The target was the iron ABC transporter substrate-binding protein from Cyanobacteriota, or possibly one domain of it.

Target sequence: MANIQFVNEDKVAIAANGANLRLEALEKGIDIYKLIGKMTNCGGVGQCGTCIVEIVEGMENLSAKTNFEERKLKKKPETYRLACQTLVNGPVSVKTKP

Starting minibinder: GVIVTENQLIEIFMRVAPYMRKYGLSIHDAADVFAYGGVPEELSDGTYYVNDEALAQEAINRFEDSNVSKEQLEEIAEFIKREVKKYQN

A model of the two together, with the target as the first chain:
């Protein structure tokens, strides 16, 4: 099981290993999208970069960055992930809307 | 920068996205420009601070290696700044 801490929202999701970070956030009612992303996001299918989060702790417990993430985040800090591309396999602390 | 309401931010995006589309950039490409960093920055009262220079630079940075020419990116950047400045008080 993986504890996913959403630091801005002061919420924790408990998920099975391999859980999709975007889906877990949405199930907890966590608003991961800024205004325009709410209107236009791709639904997690790897066409947009609007589901951006910052990993505060536990990067080693996450799936490797996808080629899509590398492209969308190439000029951003290495702590940034796209939630729809991120699988969680252990404890992690995540900051939304960095 | 300019402080705008939620509706004004949407108006800016609805003008910028079609402008970018004529250079071959999708609505998702336009949305990505508005997604990163503190731009727009959501304020505690529900309004948004929009640093027009930073927003325009994000568009340049994201697409400088694309099929969009440098001159076209500068046109997009200037358009973004112009649209944001329409809401300046």
């Amino acid at each position: 099981m993986a504890n996913i801490q959403f630091v801005n929202e002061d919420k924790v999701a408990i998920a099975a290993n391999g859980a999709n970070l975007r889906l877990e956030a949405l199930e907890k009612g966590i608003d991961i999208y800024k205004l325009i992303g709410k209107m236009t996001n791709c639904g997690g299918v790897g066409q947009c970069g609007t589901c951006i989060v910052e990993i505060v702790e536990g990067m080693e417990n996450l799936s490797a960055k996808t080629n899509f993430e590398e492209r969308k985040l190439k000029k951003k800090p290495e702590t940034y992930r796209l939630a729809c591309q991120t699988l969680v396999n252990g404890p992690v602390s995540v900051k939304t809307k960095p | 920068g300019v402080i705008v309401t939620e509706n004004q931010l949407i108006e800016i995006f609805m003008r910028v996205a079609p402008y970018m589309r004529k250079y071959g950039l999708s609505i998702h490409d336009a949305a990505d420009v508005f997604a990163y960093g503190g731009v727009p920055e959501e304020l505690s009262d529900g309004t948004y601070y929009v640093n027009d220079e930073a927003l325009a630079q994000e568009a340049i940075n994201r697409f400088e290696d694309s099929n969009v020419s440098k001159e076209q990116l500068e046109e997009i950047a200037e358009f973004i700044k112009r649209e944001v400045k329409k809401y300046q008080n």

All structures and effects on binding below are a prediction model's presumably reasonable guesses, and none was measured.

Following E6Q/H28N, predicted binding to the target was reduced. In the starting binder, Glu6 on helix 1 lay against target Leu35. Binder His28 on helix 2 hydrogen-bonded to the backbone of target Thr40 and touched Cys42, Gln47 and Cys48. The candidate could not be placed reliably, and neither edit could be singled out. The starting design remained the current lead.

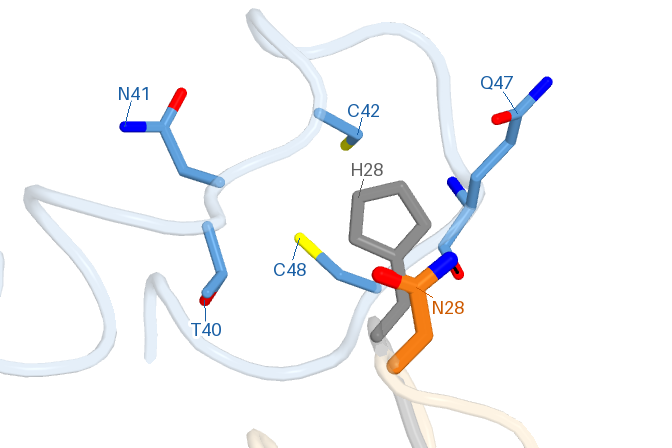
H28N near target Thr40, Cys42, Gln47 and Cys48, with the old side chain gray, the new one orange and target residues blue. The close-ups each come from a single predicted structure, whose polar contacts are dashed; the description keeps to bonds found in a majority of the models.

The L9F/V39A/Y48F variant — dropped; predicted to bind worse. Binder Leu9 (helix 1) and Tyr48 (strand 2) had both rested on target Leu35, while the binder's loop residue Val39 grazed target Lys34. A bulkier ring at position 9 may have crowded the patch, but there was no dependable pose to check this against.

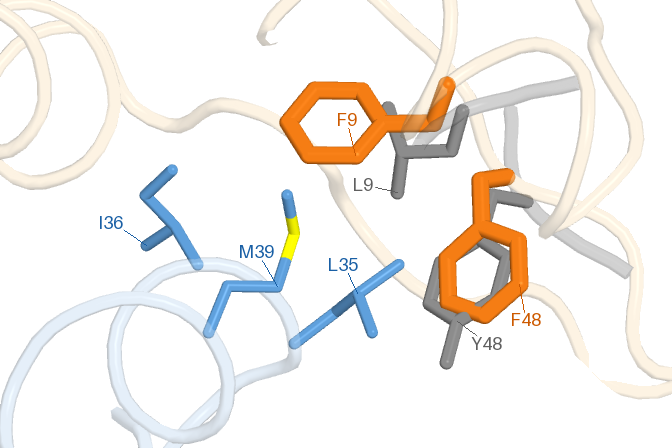
L9F and Y48F with target Leu35, Ile36 and Met39.

Flag on E58K: a predicted affinity loss. Binder Glu58 on helix 3 had formed a salt bridge with target Lys76. The new contacts were uncertain, but reversing the charge presumably replaced that attraction with repulsion between two lysines.

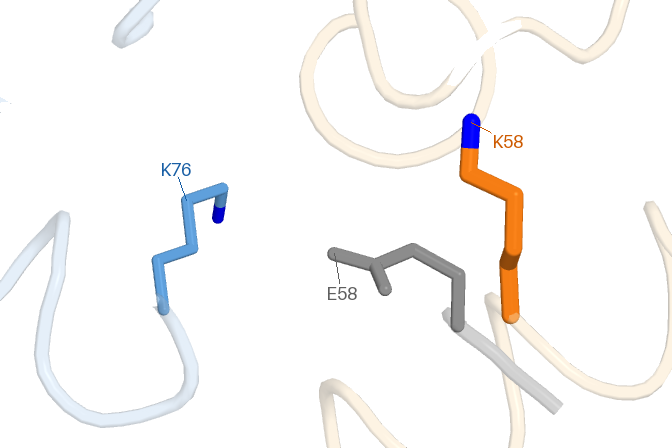
E58K with target Lys76.

Predicted affinity for the H28Y variant went up. Binder Tyr28 gave up the histidine's hydrogen bond but packed against target Thr40 and Asn41, as well as Cys42, Gln47 and Cys48. Elsewhere, binder Ala31 met target Thr40, and binder Asn61 met target Lys75. Broader coverage of the target loop by the larger ring apparently outweighed the lost bond. This candidate became the current lead.

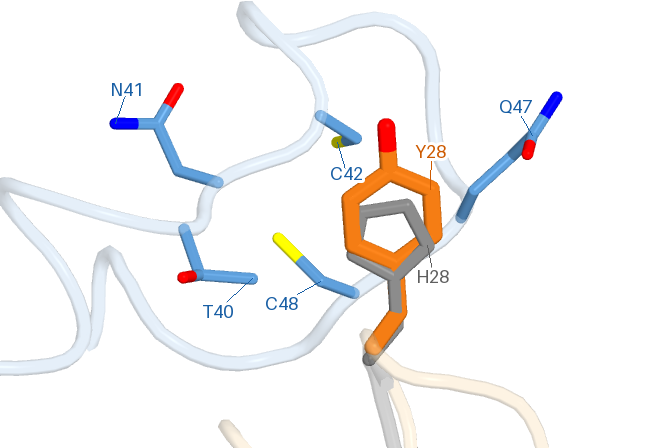
H28Y with target Thr40, Asn41, Cys42, Gln47 and Cys48.

Following E64Y, modelled binding was weaker than for the current lead. Binder Glu64, in the loop after helix 3, had paired with target Lys75. A neutral tyrosine cannot form that salt bridge, a likely reason for the loss, although no trustworthy pose emerged.

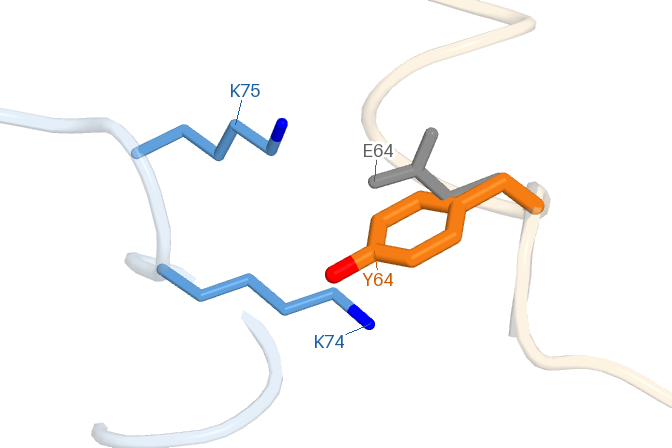
E64Y with target Lys74 and Lys75.

The E64W variant — dropped; predicted to bind far worse. It too removed the acid facing target Lys75 and left the binder's placement unsettled. Both aromatic replacements had done poorly, which suggested that charge mattered more here than side-chain surface.

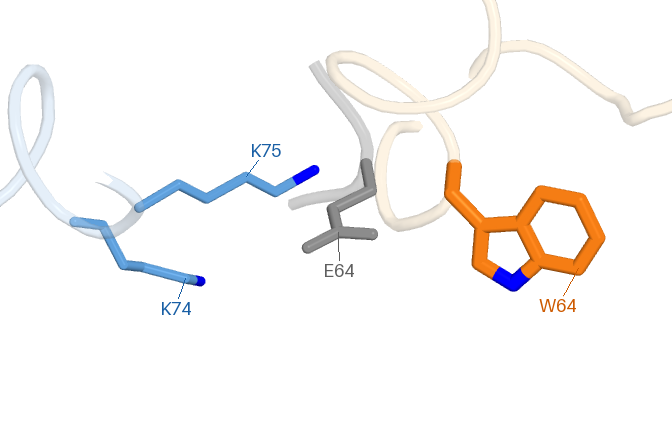
E64W with target Lys74 and Lys75.

Flag on L9R/G38D/E64R: a computed loss of affinity. One arginine replaced the binder's hydrophobic contact with target Leu35, and the other put a positive charge where an acid had faced target Lys75. Binder Gly38, in a loop, had held no steady contact. Either arginine could have hurt, but the edits came together and gave no reliable complex.

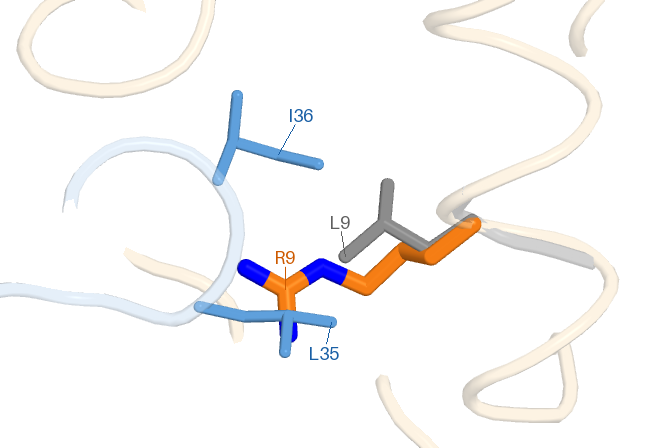
L9R with target Leu35 and Ile36, the variant laid onto the earlier design's pose.

Predicted affinity for the F13V/Y28F/D32N variant went down sharply. Valine shortened binder Phe13, which had reached from helix 1 to target Ile36 and Thr40, and binder Tyr28 lost its hydroxyl. Binder Asp32 on helix 2 had hydrogen-bonded to the target's Gly49 backbone and formed a salt bridge with Lys72, which asparagine could not preserve. The pose was unresolved, and any of these losses could have contributed.

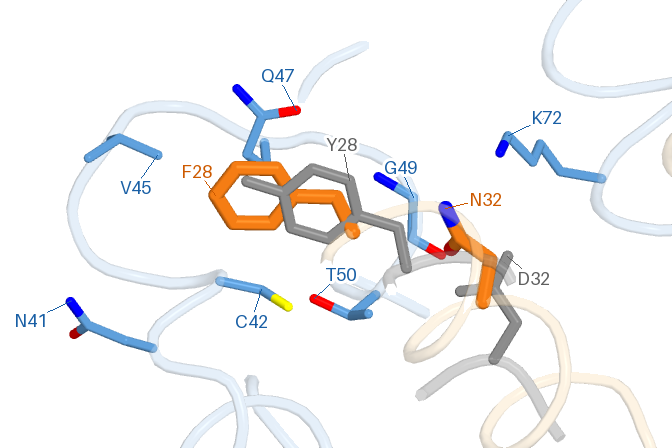
Y28F and D32N with target Asn41, Cys42, Gln47, Gly49 and Lys72.

Following F13Y/M14Y/N61D, predicted binding was enhanced. On binder helix 1, Tyr13 kept the ring's contacts with target Ile36 and Thr40, and Tyr14 reached target Met39, whereas the binder's methionine had had no stable partner. On helix 3, Asp61 stayed against target Lys75 and added a salt bridge to it. Binder Asp32 also gained a hydrogen bond to the target's Thr50 backbone. Both added packing and charge pairing plausibly helped, and all three edits entered the current lead.

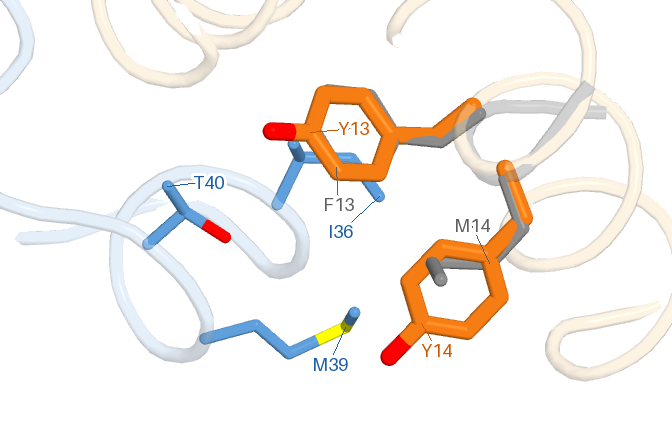
F13Y and M14Y with target Ile36, Met39 and Thr40.

The I27N/G37E/R62Q variant — a keeper; predicted to bind better. Glu37, in the binder loop after helix 2, formed a salt bridge with target Lys76, which the glycine had only brushed. Binder Gln62 on helix 3 kept the hydrogen bond to the backbone of target Lys72 and made a further one to that residue. Removing a positive charge beside the lysine may also have eased repulsion. On binder helix 2, Asn27 largely let go of target Thr40.

Elsewhere, the backbones of binder Tyr36 and Val39 hydrogen-bonded to target Lys34, and binder Leu9 reached target Ile36. Binder Asp32 lost its bond to target Thr50, and binder Tyr36 its packing against target Gly49. The three edits were carried forward together, their separate effects unknown.

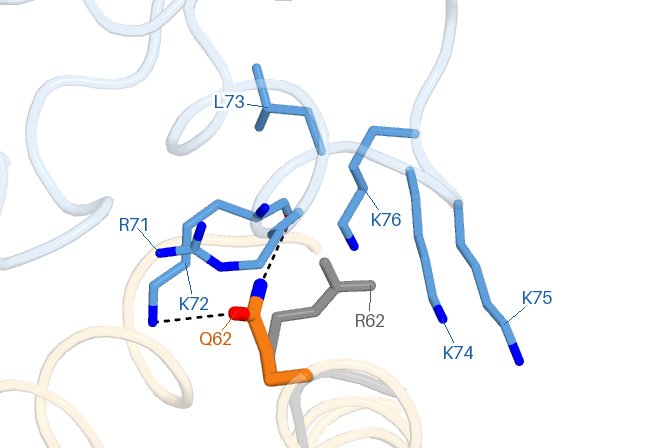
R62Q with the target stretch from Arg71 to Lys76, including Lys72.

Flag on Y48V/D52E: a predicted affinity gain. Binder Val48 no longer held target Leu35 as the tyrosine had, and position 52 on helix 3 had no steady contact before or after. Binder loop residue Glu42, however, gained a hydrogen bond to the backbone of target Leu35. The smaller valine may have made room for this, but the edited residues' own contacts did not explain the gain. The candidate became the current lead.

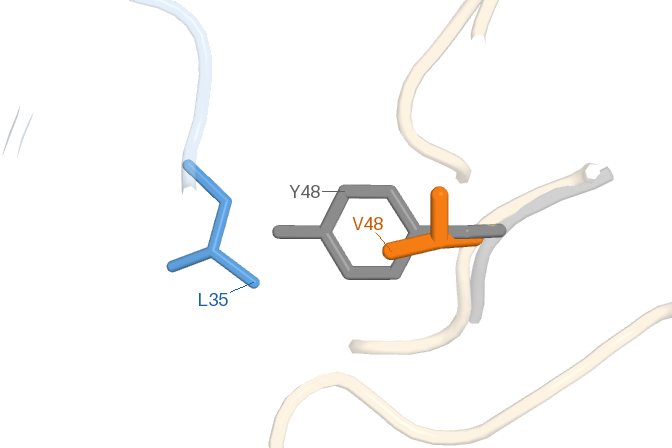
Y48V with target Leu35.

Predicted affinity for the P18A/P40V variant went down. Binder position 18 on helix 1 stayed out of the interface, while loop residue Val40 hydrogen-bonded through its backbone to target Lys34, which the proline had scarcely touched. Binder Tyr36 picked up target Tyr80, and binder Glu37 picked up target Lys34 and Pro98. In exchange, binder Leu9 left target Leu35, and binder Ala35 lost target Lys34 and Thr50. The old contacts may have been worth more, or the rigid prolines may have helped shape the binder.

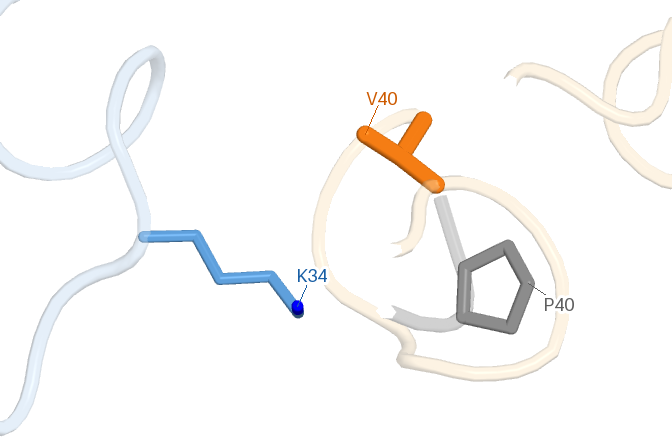
P40V with target Lys34.

Following P40V/E64Y/N67G, computed binding was greatly reduced. Binder Val40 again bonded to target Lys34, and the same binder Leu9 and Ala35 contacts disappeared despite gains elsewhere. In the current lead, Glu64 formed salt bridges with both target Lys74 and Lys75, whereas Tyr64 merely lay against them. Binder position 67 had no lasting contact either way, though glycine could have loosened its loop.

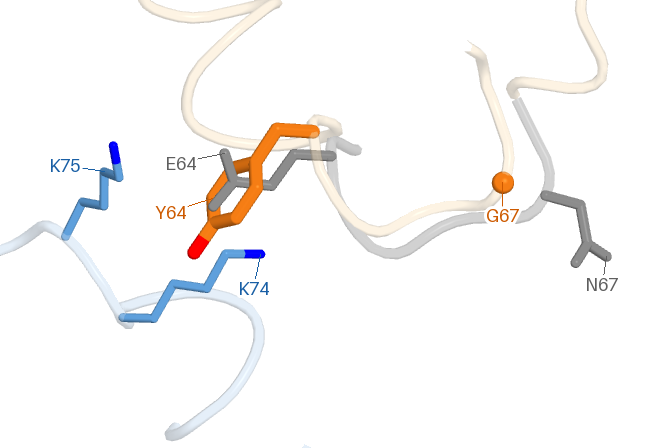
E64Y and N67G with target Lys74 and Lys75.

The P18A/P40V/E64Y variant — dropped; expected to bind worse. Binder Tyr64 again traded the salt bridges to target Lys74 and Lys75 for packing, and the Val40 bond to target Lys34 returned along with the losses at binder Leu9 and Ala35. Ala18 stayed clear of the target. The decline was milder than with N67G in place of P18A, a difference the contacts did not clearly explain.

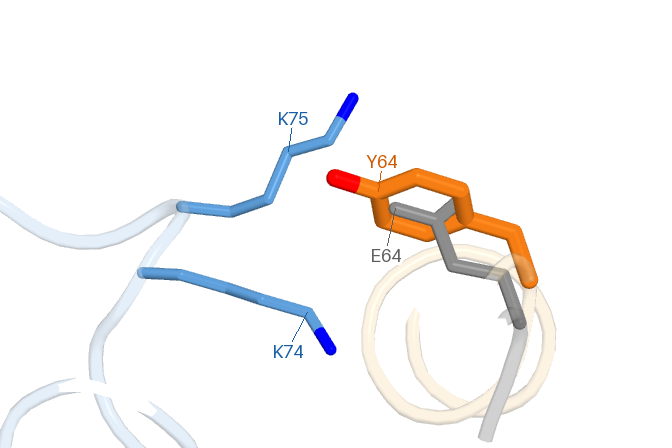
E64Y beside target Lys74 and Lys75.

Flag on E6W/E58Y/D61V: a large predicted affinity loss. Binder helix 3 lost the acids that had paired with target Lys76 and Lys75, and a bulky tryptophan replaced binder Glu6 beside target Leu35. No convincing pose was found. Losing the salt bridges was a plausible cause, in line with E58K, though the tryptophan may have added to it.

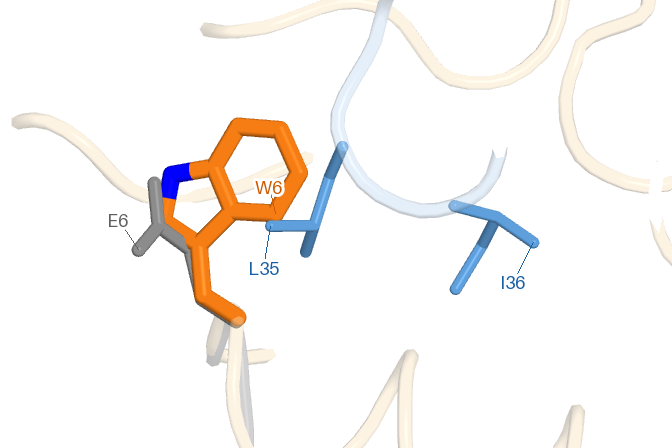
E6W with target Leu35 and Ile36, the variant laid onto the earlier design's pose.

Predicted affinity for the Y28I/A31S/D65E variant fell steeply. Binder Ile28 still touched target Thr40, Asn41 and Cys48 but no longer reached Cys42. Binder Ser31 on helix 2 added a hydrogen bond to the target's Thr40 backbone, and binder loop residue Glu65 kept the salt bridge with target Lys74. Elsewhere, binder Tyr13 lost target Thr40, and binder Gln62 lost its bond to the target's Lys72 backbone. Given the H28Y result, removal of the ring was a likely contributor, though it was not tested alone.

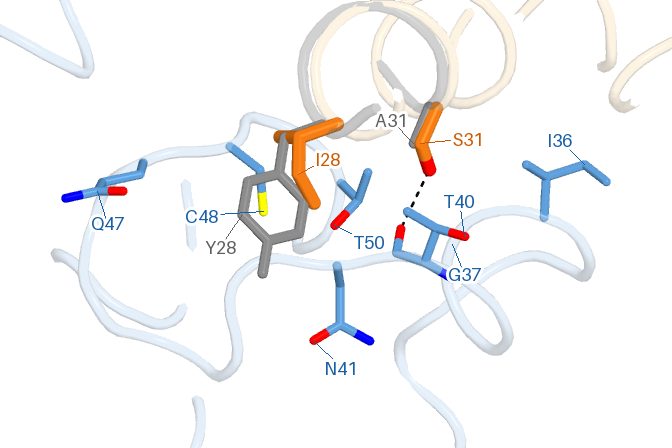
Y28I and A31S with target Ile36, Thr40, Asn41, Gln47 and Cys48.

Following Y49L/E64Y, predicted binding was reduced. Binder position 49 on strand 2 had no steady target partner in either form. Binder Tyr64 again lay against target Lys74 and Lys75 without pairing with their charges, and binder Glu42 lost its bond to the target's Leu35 backbone. The result agreed with E64Y alone and left the effect of Y49L unclear.

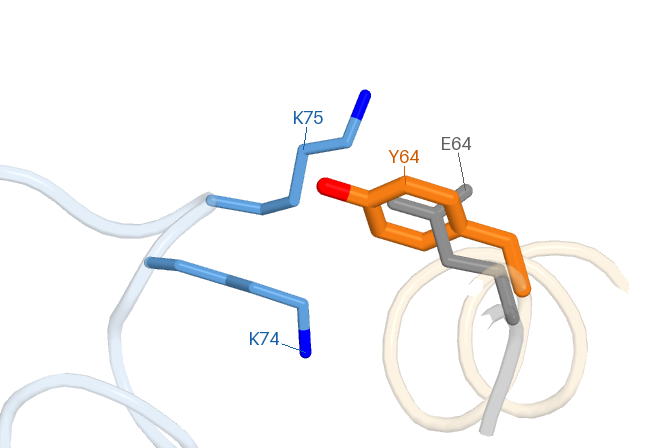
E64Y next to target Lys74 and Lys75.

The best design overall was the lead established by Y48V/D52E, carrying F13Y/M14Y/I27N/H28Y/G37E/Y48V/D52E/N61D/R62Q. It was predicted to bind far better than the start, with a confidently modelled interface.

Final sequence: GVIVTENQLIEIYYRVAPYMRKYGLSNYDAADVFAYEGVPEELSDGTVYVNEEALAQEAIDQFEDSNVSKEQLEEIAEFIKREVKKYQN

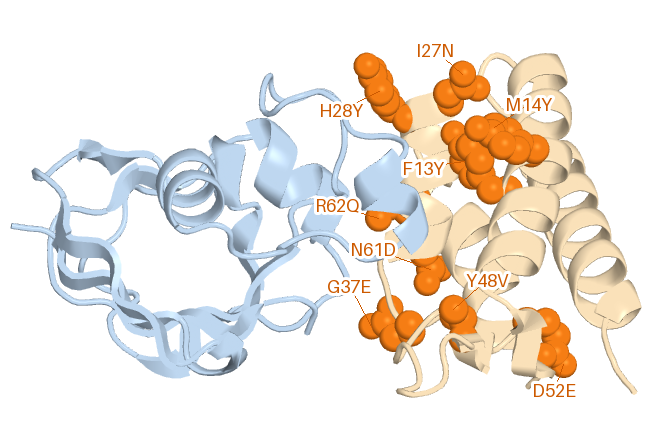
The whole final complex, with the target pale blue, the binder pale orange and side chains that differ from the start as orange spheres.

For this target, the predictions favored a binder that combined close packing with an acidic flank. On helix 1, Glu6, the aliphatic Leu9 and Ile10, and an aromatic ring at 13 covered target Leu35, Ile36, Met39 and Thr40, helped by binder Phe34. On helix 2, tyrosine at 28 spread over the target loop around Thr40 and Cys48, and was the only improvement traced to a single edit. Binder Asp32 held target Gly49 and Lys72, the binder backbone at 35, 36 and 39 engaged target Lys34, and binder Glu42 bonded to the target's Leu35 backbone.

Target Lys72, Lys74, Lys75 and Lys76 were best met by acids, at binder positions 29, 32, 37, 58, 61, 64 and 65, with a neutral hydrogen-bonding glutamine at 62. The clearest things to avoid were a positive charge at 58 and an aromatic side chain at 64. On the weaker evidence of combined edits, the predictions also favored keeping Leu9, Asp32, Pro40 and the rings at 13 and 28. Extra contacts did not reliably raise predicted affinity when they came at the cost of established packing or salt bridges.